Variants of an antibody Fv against a Cytophagia DUF952 domain-containing protein

Target, a DUF952 domain-containing protein from Cytophagia (possibly a single domain of it): MIYHIVTPEQWAPFEYAPSYKSETFDTETFIHCSTQTQIAGVLERYYGGTANLLLMHIDESRLTSPLLYEPAPNGTELFPHVYGPINSEAIVELGWLKKEGKIL

Starting Fv: VH: EVQLVQSGAEVKKPGSSVKVSCKASGGTFKYFIISWVRQAPGQGLEWMGVIVLINDVINYAQKFQGRVTITADESTSTAYMELSSLRSEDTAVYYCARRDISKGDPLKQYWGQGTLVTVSS VL: NFMLTQPHSVSESPGKTVTISCTRSSGNIGSMFVQWYQQRPGSAPTTVIYENFKRPSGVPDRFSGSIDSSSNSASLTISGLKTEDEADYYCQSMDVSSRSEVFGGGTKLTVL

Backbone model:
Amino acid sequence: MIYHIVTPEQWAPFEYAPSYKSETFDTETFIHCSTQTQIAGVLERYYGGTANLLLMHIDESRLTSPLLYEPAPNGTELFPHVYGPINSEAIVELGWLKKEGKIL
Amino acid sequence: EVQLVQSGAEVKKPGSSVKVSCKASGGTFKYFIISWVRQAPGQGLEWMGVIVLINDVINYAQKFQGRVTITADESTSTAYMELSSLRSEDTAVYYCARRDISKGDPLKQYWGQGTLVTVSS
Amino acid sequence: NFMLTQPHSVSESPGKTVTISCTRSSGNIGSMFVQWYQQRPGSAPTTVIYENFKRPSGVPDRFSGSIDSSSNSASLTISGLKTEDEADYYCQSMDVSSRSEVFGGGTKLTVL
């Protein structure tokens, strides 16, 4: 299981779509994902000022795009990167990670 | 103000088609998600399909695949649902419902007044 | 593909509290947001709860939503029942894998 953090506004256009693309996909060619243990650190570093966040649960066995574990720039920790759109069949859960400023 | 105004009631013969309109106001039409839901007399709500205007995603419930066509006209802020090969079982009230992805409440849904379609010989 | 199951009918006296259940057949109820719609006879549905718990402006705070992971269900609770609450109530959720909306079968609330 890998995870992706998204706002409700970022998710809404893809709710009925056959696949999801992150806002940075066209410039980076992959979607940034996290393992379960990485979620807290990503949330703290990048989403401290965002009041409402969803957590997308992705079943990696159902992915149709390549999954590579790669370090962030200037880092050594390996993060899951999905090189292509995330097909809707792989998205098995979408729940609140943060609601009205409160981590859930 | 948010308003969805649907076309008037229709009486149709079996084997014909119906096209219901839904004029949506109270926001920017491009950011709307418009769902179509029907309700047969004395029955529950049945989802038919959806159009997401910003990225032109259209999806249909499997039951209606091949008989339903959902379209939109941005210039008139109007969505359409066309159901073909009508049967008596298609007698229902047809609703459009709208969400706005540009607002802070993208899951809040507003409903049109409904359009009664009666299919009888 | 999942179903949402509601009781066919519930009834309760004015001033009392009623809870309407919405049970998901497979997968977790908390995995997708649940909406609740009220439909009075001869009228279009209106939203009374969205995002599991949230009330639109103008919906009284005696309407509340909840999620119970142990029974895999959502609930609509209406306290201080009024005769005007007599309506059909529908839960709804999203099935992302099939890209479709799922409605519960509806619950007729009678206020006696």

The site comprised a helix and loop running from Trp11 to Pro18, a stretch from Ser88 to Glu100, and Leu54. Tyr16 was surrounded by side chains from both antibody chains, while the light chain also lay against the strand bearing Glu93, Leu94 and Trp96. Binder residues are marked HC (heavy chain) or LC (light chain), and unmarked residues belong to the target. Numbering is sequential along each chain. All structures and effects on binding came from computation, not from experiment.

HC Ser35Asp, in CDR-H1, ranked worse than the starting design, which remained the incumbent, the best design so far. Serine and aspartate alike only grazed Tyr16, so the replacement may have put a charge in a sheltered spot without providing a partner for it.

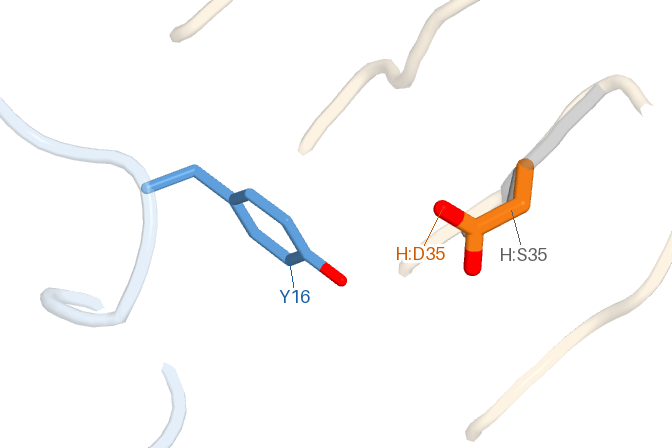
HC Ser35Asp beside target Tyr16, with the old side chain in gray, the new one in orange and the target in blue. Only one of the repeated predictions is pictured each time, with dashes for its possible hydrogen bonds; a bond that most other predictions lack is treated as absent in the text.

HC Ile101Phe, in CDR-H3, left the prediction about level and was not kept. The ring rested on Ala12 and Pro13 as isoleucine had, and contacts elsewhere were both gained and lost. Either hydrophobic side chain apparently served to cover this part of the helix.

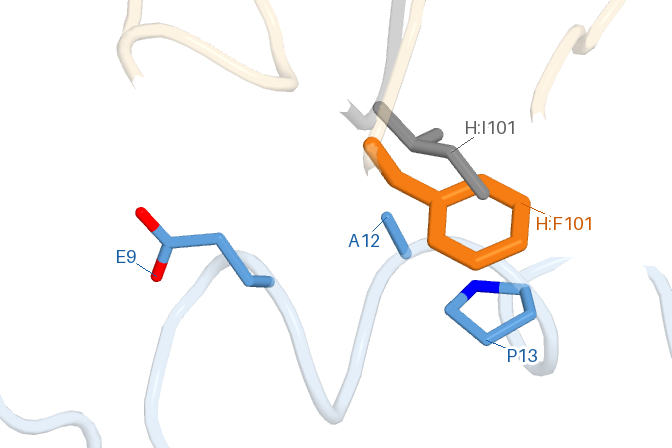
HC Ile101Phe with target Glu9, Ala12 and Pro13.

LC Met32Tyr, in CDR-L1, was predicted to bind better and became the incumbent. Methionine had lain against Glu93 and Leu94. Tyrosine kept the Leu94 contact, packed against Glu15, and formed hydrogen bonds with Trp11 and Glu15. A rigid ring tipped with a hydroxyl can combine packing with polar bonding, which probably explained the gain. Elsewhere, HC Ile33 met Tyr16, HC Val52 shifted from Pro13 to Tyr16, and LC Ser97 met Glu89.

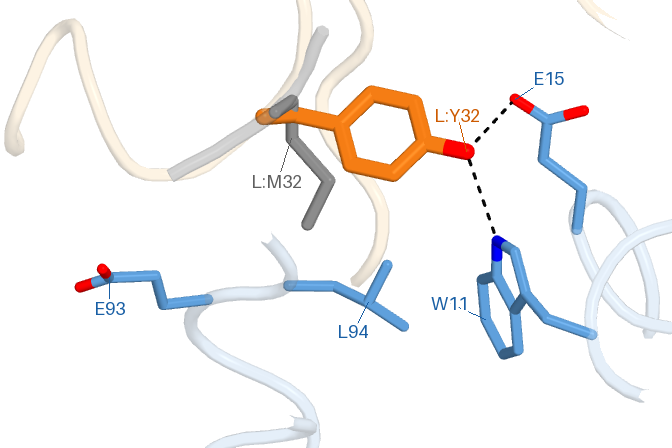
LC Met32Tyr with target Trp11, Glu15, Glu93 and Leu94.

Pairing LC Glu51Asp in CDR-L2 with LC Ser97Leu in CDR-L3 gave a large predicted loss. The aspartate retained the salt bridge to Lys99 and touched Trp96. The leucine gave up serine's backbone hydrogen bond to Ser88 and its packing on Glu89, making only glancing contacts. LC Val96 also left Trp11, and LC Arg99 lost its salt bridge to Glu89. This suggested a disturbed CDR-L3, although neither replacement was tried alone.

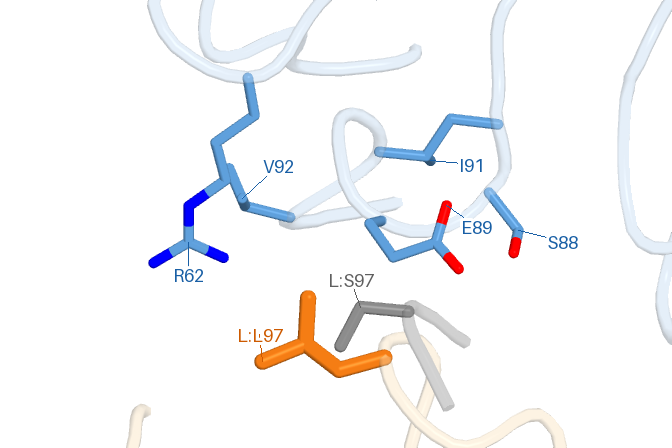
LC Ser97Leu with target Arg62, Ser88, Glu89, Ile91 and Val92.

HC Ser35Phe came out behind in the prediction, even though the ring packed against Tyr16, which serine had scarcely reached. Since aspartate had also fared worse, this position seemed to suit a small, neutral side chain.

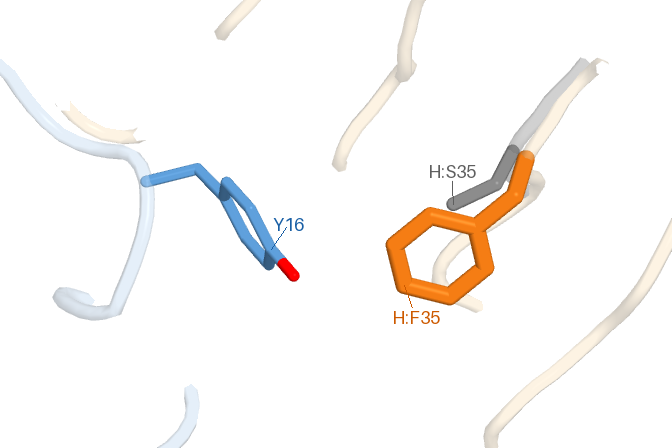
HC Ser35Phe beside target Tyr16.

LC Val96Leu, in CDR-L3, ranked better and was carried forward alongside LC Tyr32. Valine had touched Trp11 and Ile91, whereas leucine touched Trp11 and Glu93. Neighboring LC Ser97 lost its contacts with Ser88 and Glu89. The longer side chain may have fitted the surface more comfortably, but the contacts alone did not explain the gain.

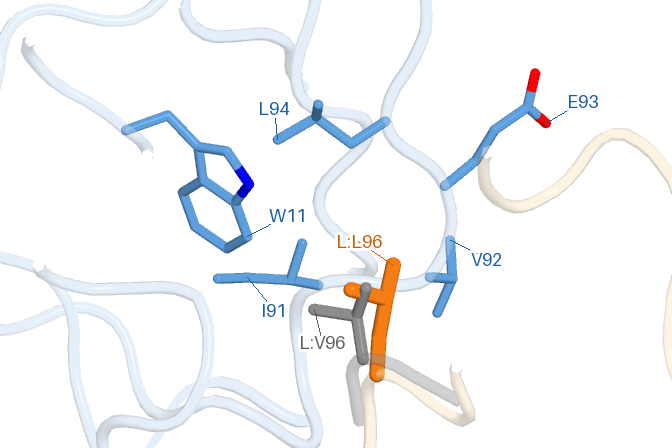
LC Val96Leu with target Trp11, Ile91, Val92, Glu93 and Leu94.

The variant LC Met94Tyr, also in CDR-L3, was predicted to bind far worse. Tyrosine preserved methionine's packing on Glu15 and Tyr16 and added a hydrogen bond to the Glu15 backbone, while HC Ile33 lost contact with Tyr16. The stiff ring perhaps crowded a space to which flexible methionine could adapt, at a cost the extra bond did not repay.

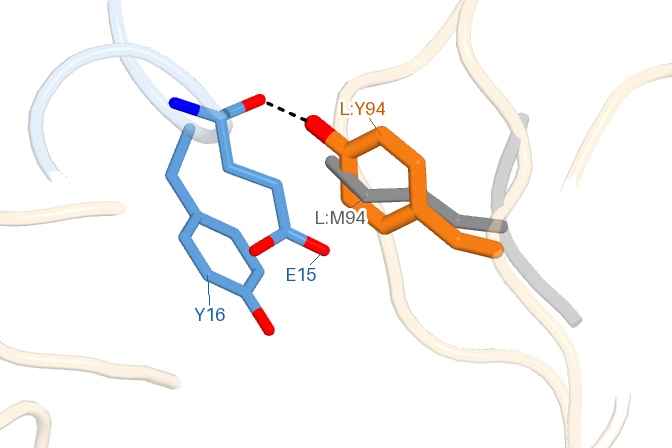
LC Met94Tyr with target Glu15 and Tyr16.

With LC Glu101Gly, in CDR-L3, the ranking was essentially unchanged, and the incumbent stayed. Glutamate had packed against Tyr16 and hydrogen-bonded to it, whereas glycine hardly touched it. Those contacts seemed to be worth little on balance, possibly because removing water from a carboxylate is costly.

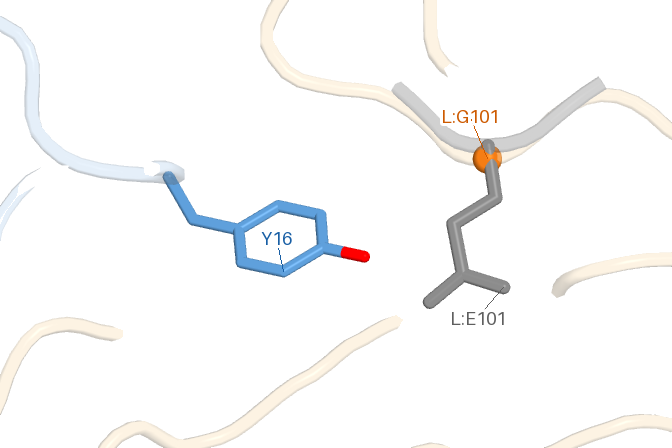
LC Glu101Gly beside target Tyr16.

HC Arg99Leu, in CDR-H3, fell far behind in the prediction. Arginine had formed a salt bridge with Glu15 and a hydrogen bond with Tyr16. Leucine, shorter and nonpolar, could make neither and merely brushed Glu15. Depriving that acid of its positive partner was the likely cause, and new light-chain packing on Ile91 and Lys99 did not compensate.

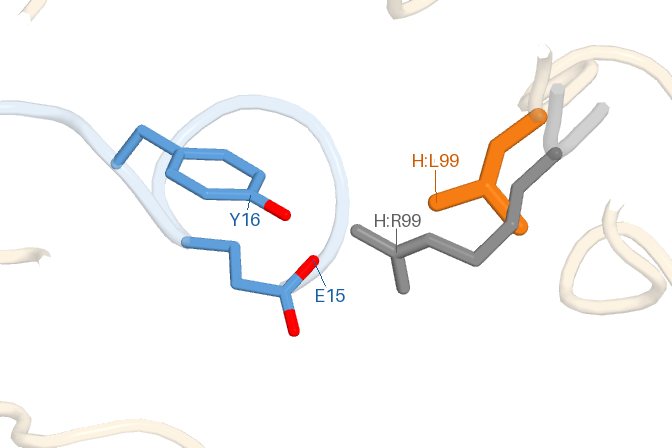
HC Arg99Leu with target Glu15 and Tyr16.

A variant combining HC Val50Phe in CDR-H2 with LC Leu96Met ranked far worse. In the incumbent, HC Val50 had contacted Tyr16, and LC Leu96 had contacted Trp11 and Glu93. The variant could not be placed reliably on the target, so its contacts were unknown and the loss could not be assigned to either replacement.

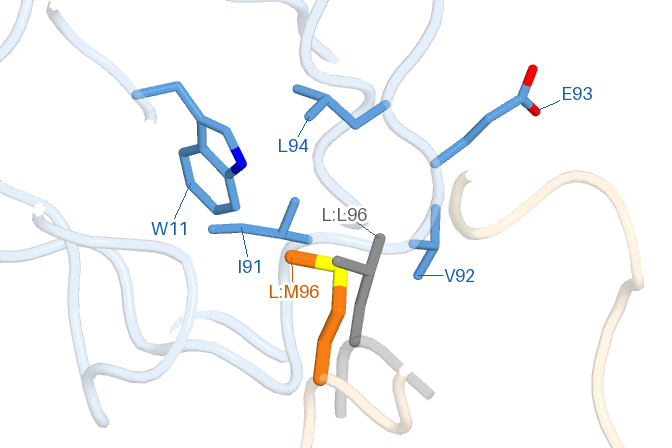
LC Leu96Met with target Trp11, Ile91, Val92, Glu93 and Leu94.

LC Arg99Lys, in CDR-L3, brought a predicted loss. Arginine had stretched across Tyr16, Ala17, Pro18 and Ser88. Lysine kept the charge and the hydrogen bond to Ser88 but packed only on Tyr16, suggesting that arginine's broad, flat guanidinium group mattered for the surface it covered.

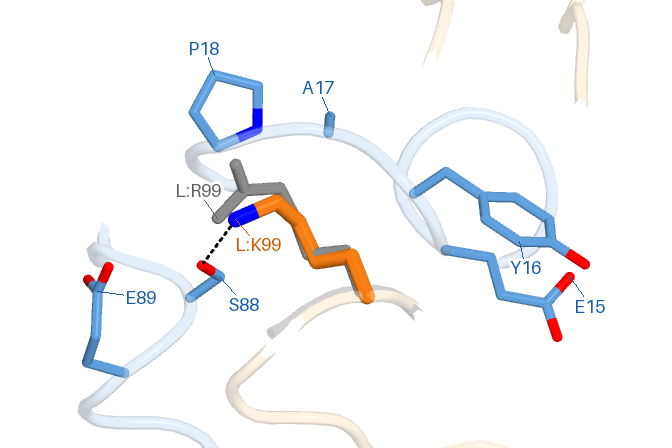
LC Arg99Lys with target Glu15, Tyr16, Ala17, Pro18, Ser88 and Glu89.

LC Tyr32Lys was predicted to bind far worse. Tyrosine's hydrogen bonds to Trp11 and Glu15 disappeared along with its packing, and lysine only skimmed Glu93 and Leu94. HC Ile33, LC Leu96 and LC Arg99 lost contacts too. Despite the acidic residues nearby, a positive charge appeared to be no substitute for the phenol ring.

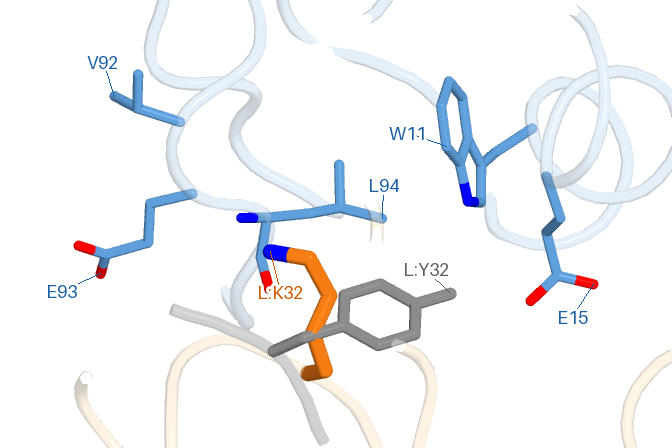
LC Tyr32Lys with target Trp11, Glu15, Val92, Glu93 and Leu94.

Together, HC Gln109Asp in CDR-H3 and LC Phe53Asp in CDR-L2 came out ahead in the prediction, and both entered the incumbent. Neither original residue had made lasting contact with the target, nor did HC Asp109. LC Asp53, however, formed a salt bridge with Lys99, and LC Ser97 regained its backbone hydrogen bond to Ser88. The new charge pair was a plausible contributor, but the effects of the two replacements were not separated.

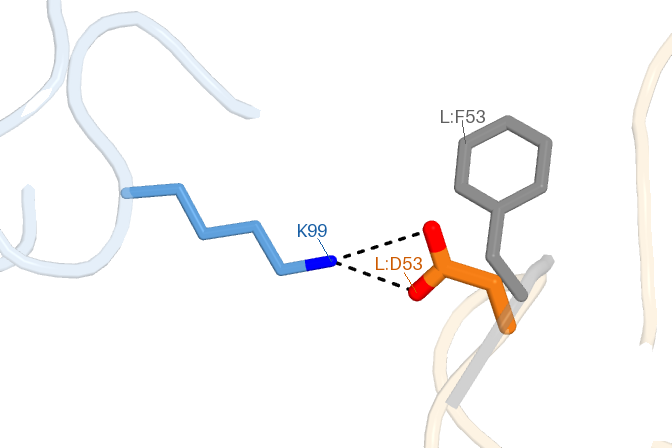
LC Phe53Asp beside target Lys99.

HC Val57Pro, in CDR-H2, ranked worse. Valine had touched both Tyr16 and Ala17, while proline reached only Ala17. The loss may have reflected thinner packing around Tyr16, or the constraint that proline places on the backbone.

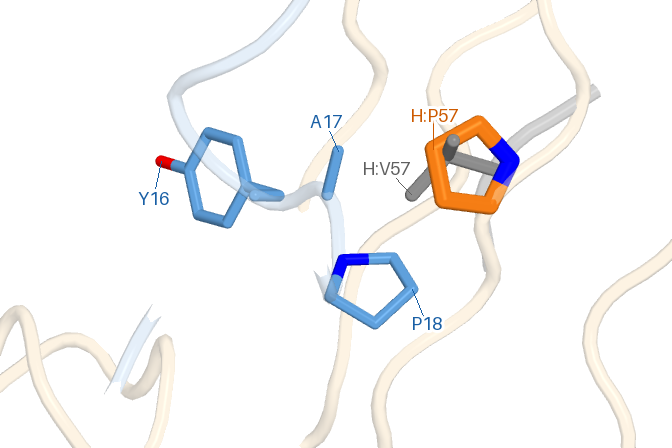
HC Val57Pro with target Tyr16, Ala17 and Pro18.

For LC Glu51Asp combined with LC Leu96Tyr, the prediction was a large loss. The aspartate stayed against Trp96 and added a backbone hydrogen bond to Lys99. Where leucine had rested on Glu93 in the incumbent, the new tyrosine lay against Trp11, Glu15 and Leu94, the partners of LC Tyr32. That residue in turn lost its hydrogen bonds to Trp11 and Glu15 and moved to Val92 and Glu93. The two rings seemed to compete for one place, although LC Glu51Asp, present in both this and an earlier poorly ranked pair, may have contributed.

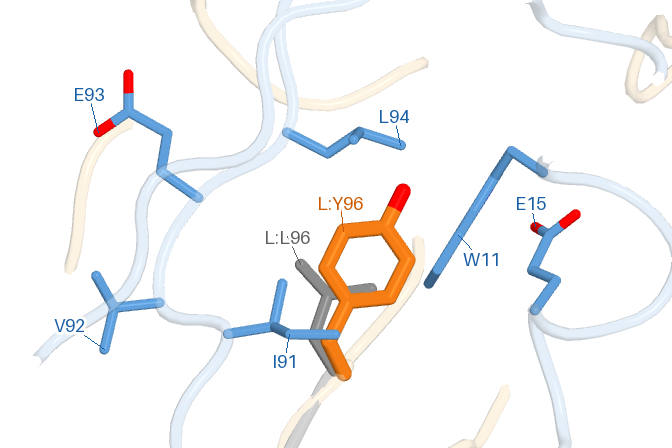
LC Leu96Tyr with target Trp11, Glu15, Ile91, Val92, Glu93 and Leu94.

LC Tyr32Asn was predicted to bind worse. Asparagine made only a faint contact with Leu94, and HC Ile33 came away from Tyr16. Although an amide can form hydrogen bonds, this one was presumably too short to reach Trp11 and Glu15 as tyrosine had.

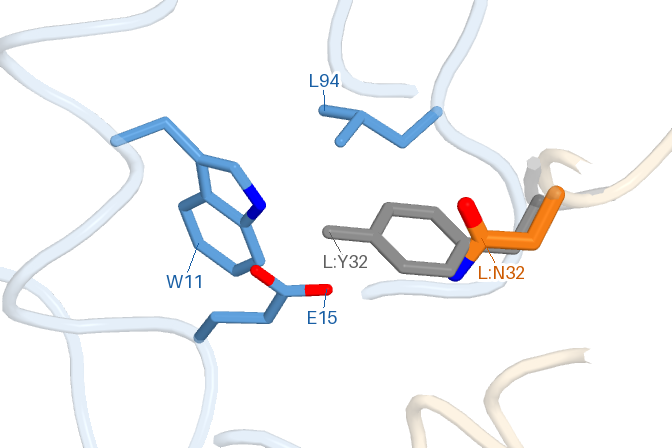
LC Tyr32Asn with target Trp11, Glu15 and Leu94.

The best design overall carried LC Met32Tyr, LC Phe53Asp, LC Val96Leu and HC Gln109Asp. It ranked far better than the starting Fv, and its interface was predicted with confidence.

Its sequence: VH: EVQLVQSGAEVKKPGSSVKVSCKASGGTFKYFIISWVRQAPGQGLEWMGVIVLINDVINYAQKFQGRVTITADESTSTAYMELSSLRSEDTAVYYCARRDISKGDPLKDYWGQGTLVTVSS VL: NFMLTQPHSVSESPGKTVTISCTRSSGNIGSYFVQWYQQRPGSAPTTVIYENDKRPSGVPDRFSGSIDSSSNSASLTISGLKTEDEADYYCQSMDLSSRSEVFGGGTKLTVL

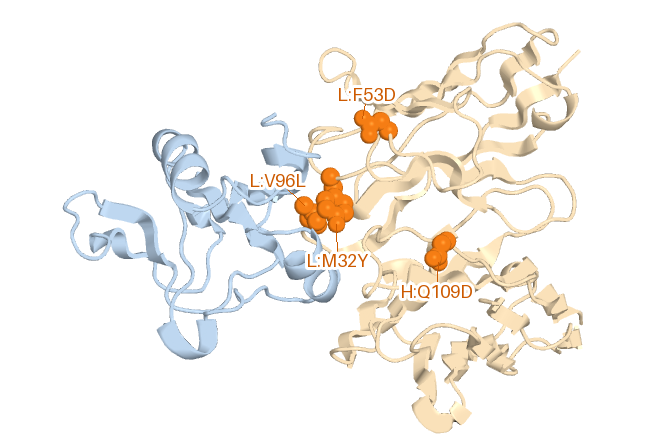
The whole final complex, with the target in pale blue, the binder in pale orange and the side chains that differ from the start as orange spheres.

Taken together, the predictions favored a binder built around Glu15 and Tyr16. Glu15 was best served by arginine at HC 99 and by tyrosine at LC 32, which also linked Trp11 to Leu94. Tyr16 sat in a largely hydrophobic enclosure, with methionine preferred at LC 94, valine at HC 57 and a small serine nearby at HC 35, while arginine at LC 99 covered the loop through Pro18. Leucine was favored at LC 96, as were aspartates at LC 53, facing Lys99, and HC 109 when introduced together. HC 101 tolerated a larger hydrophobic residue, and LC 101 could do without its side chain. The predictions argued against replacing either arginine, against exchanging LC Tyr32 for a flexible or short side chain, and against new aromatic rings at HC 35 or LC 94, even where they added contacts. Aromatic rings at HC 50 and LC 96, leucine at LC 97 and aspartate at LC 51 were also disfavored, though only on the evidence of paired replacements.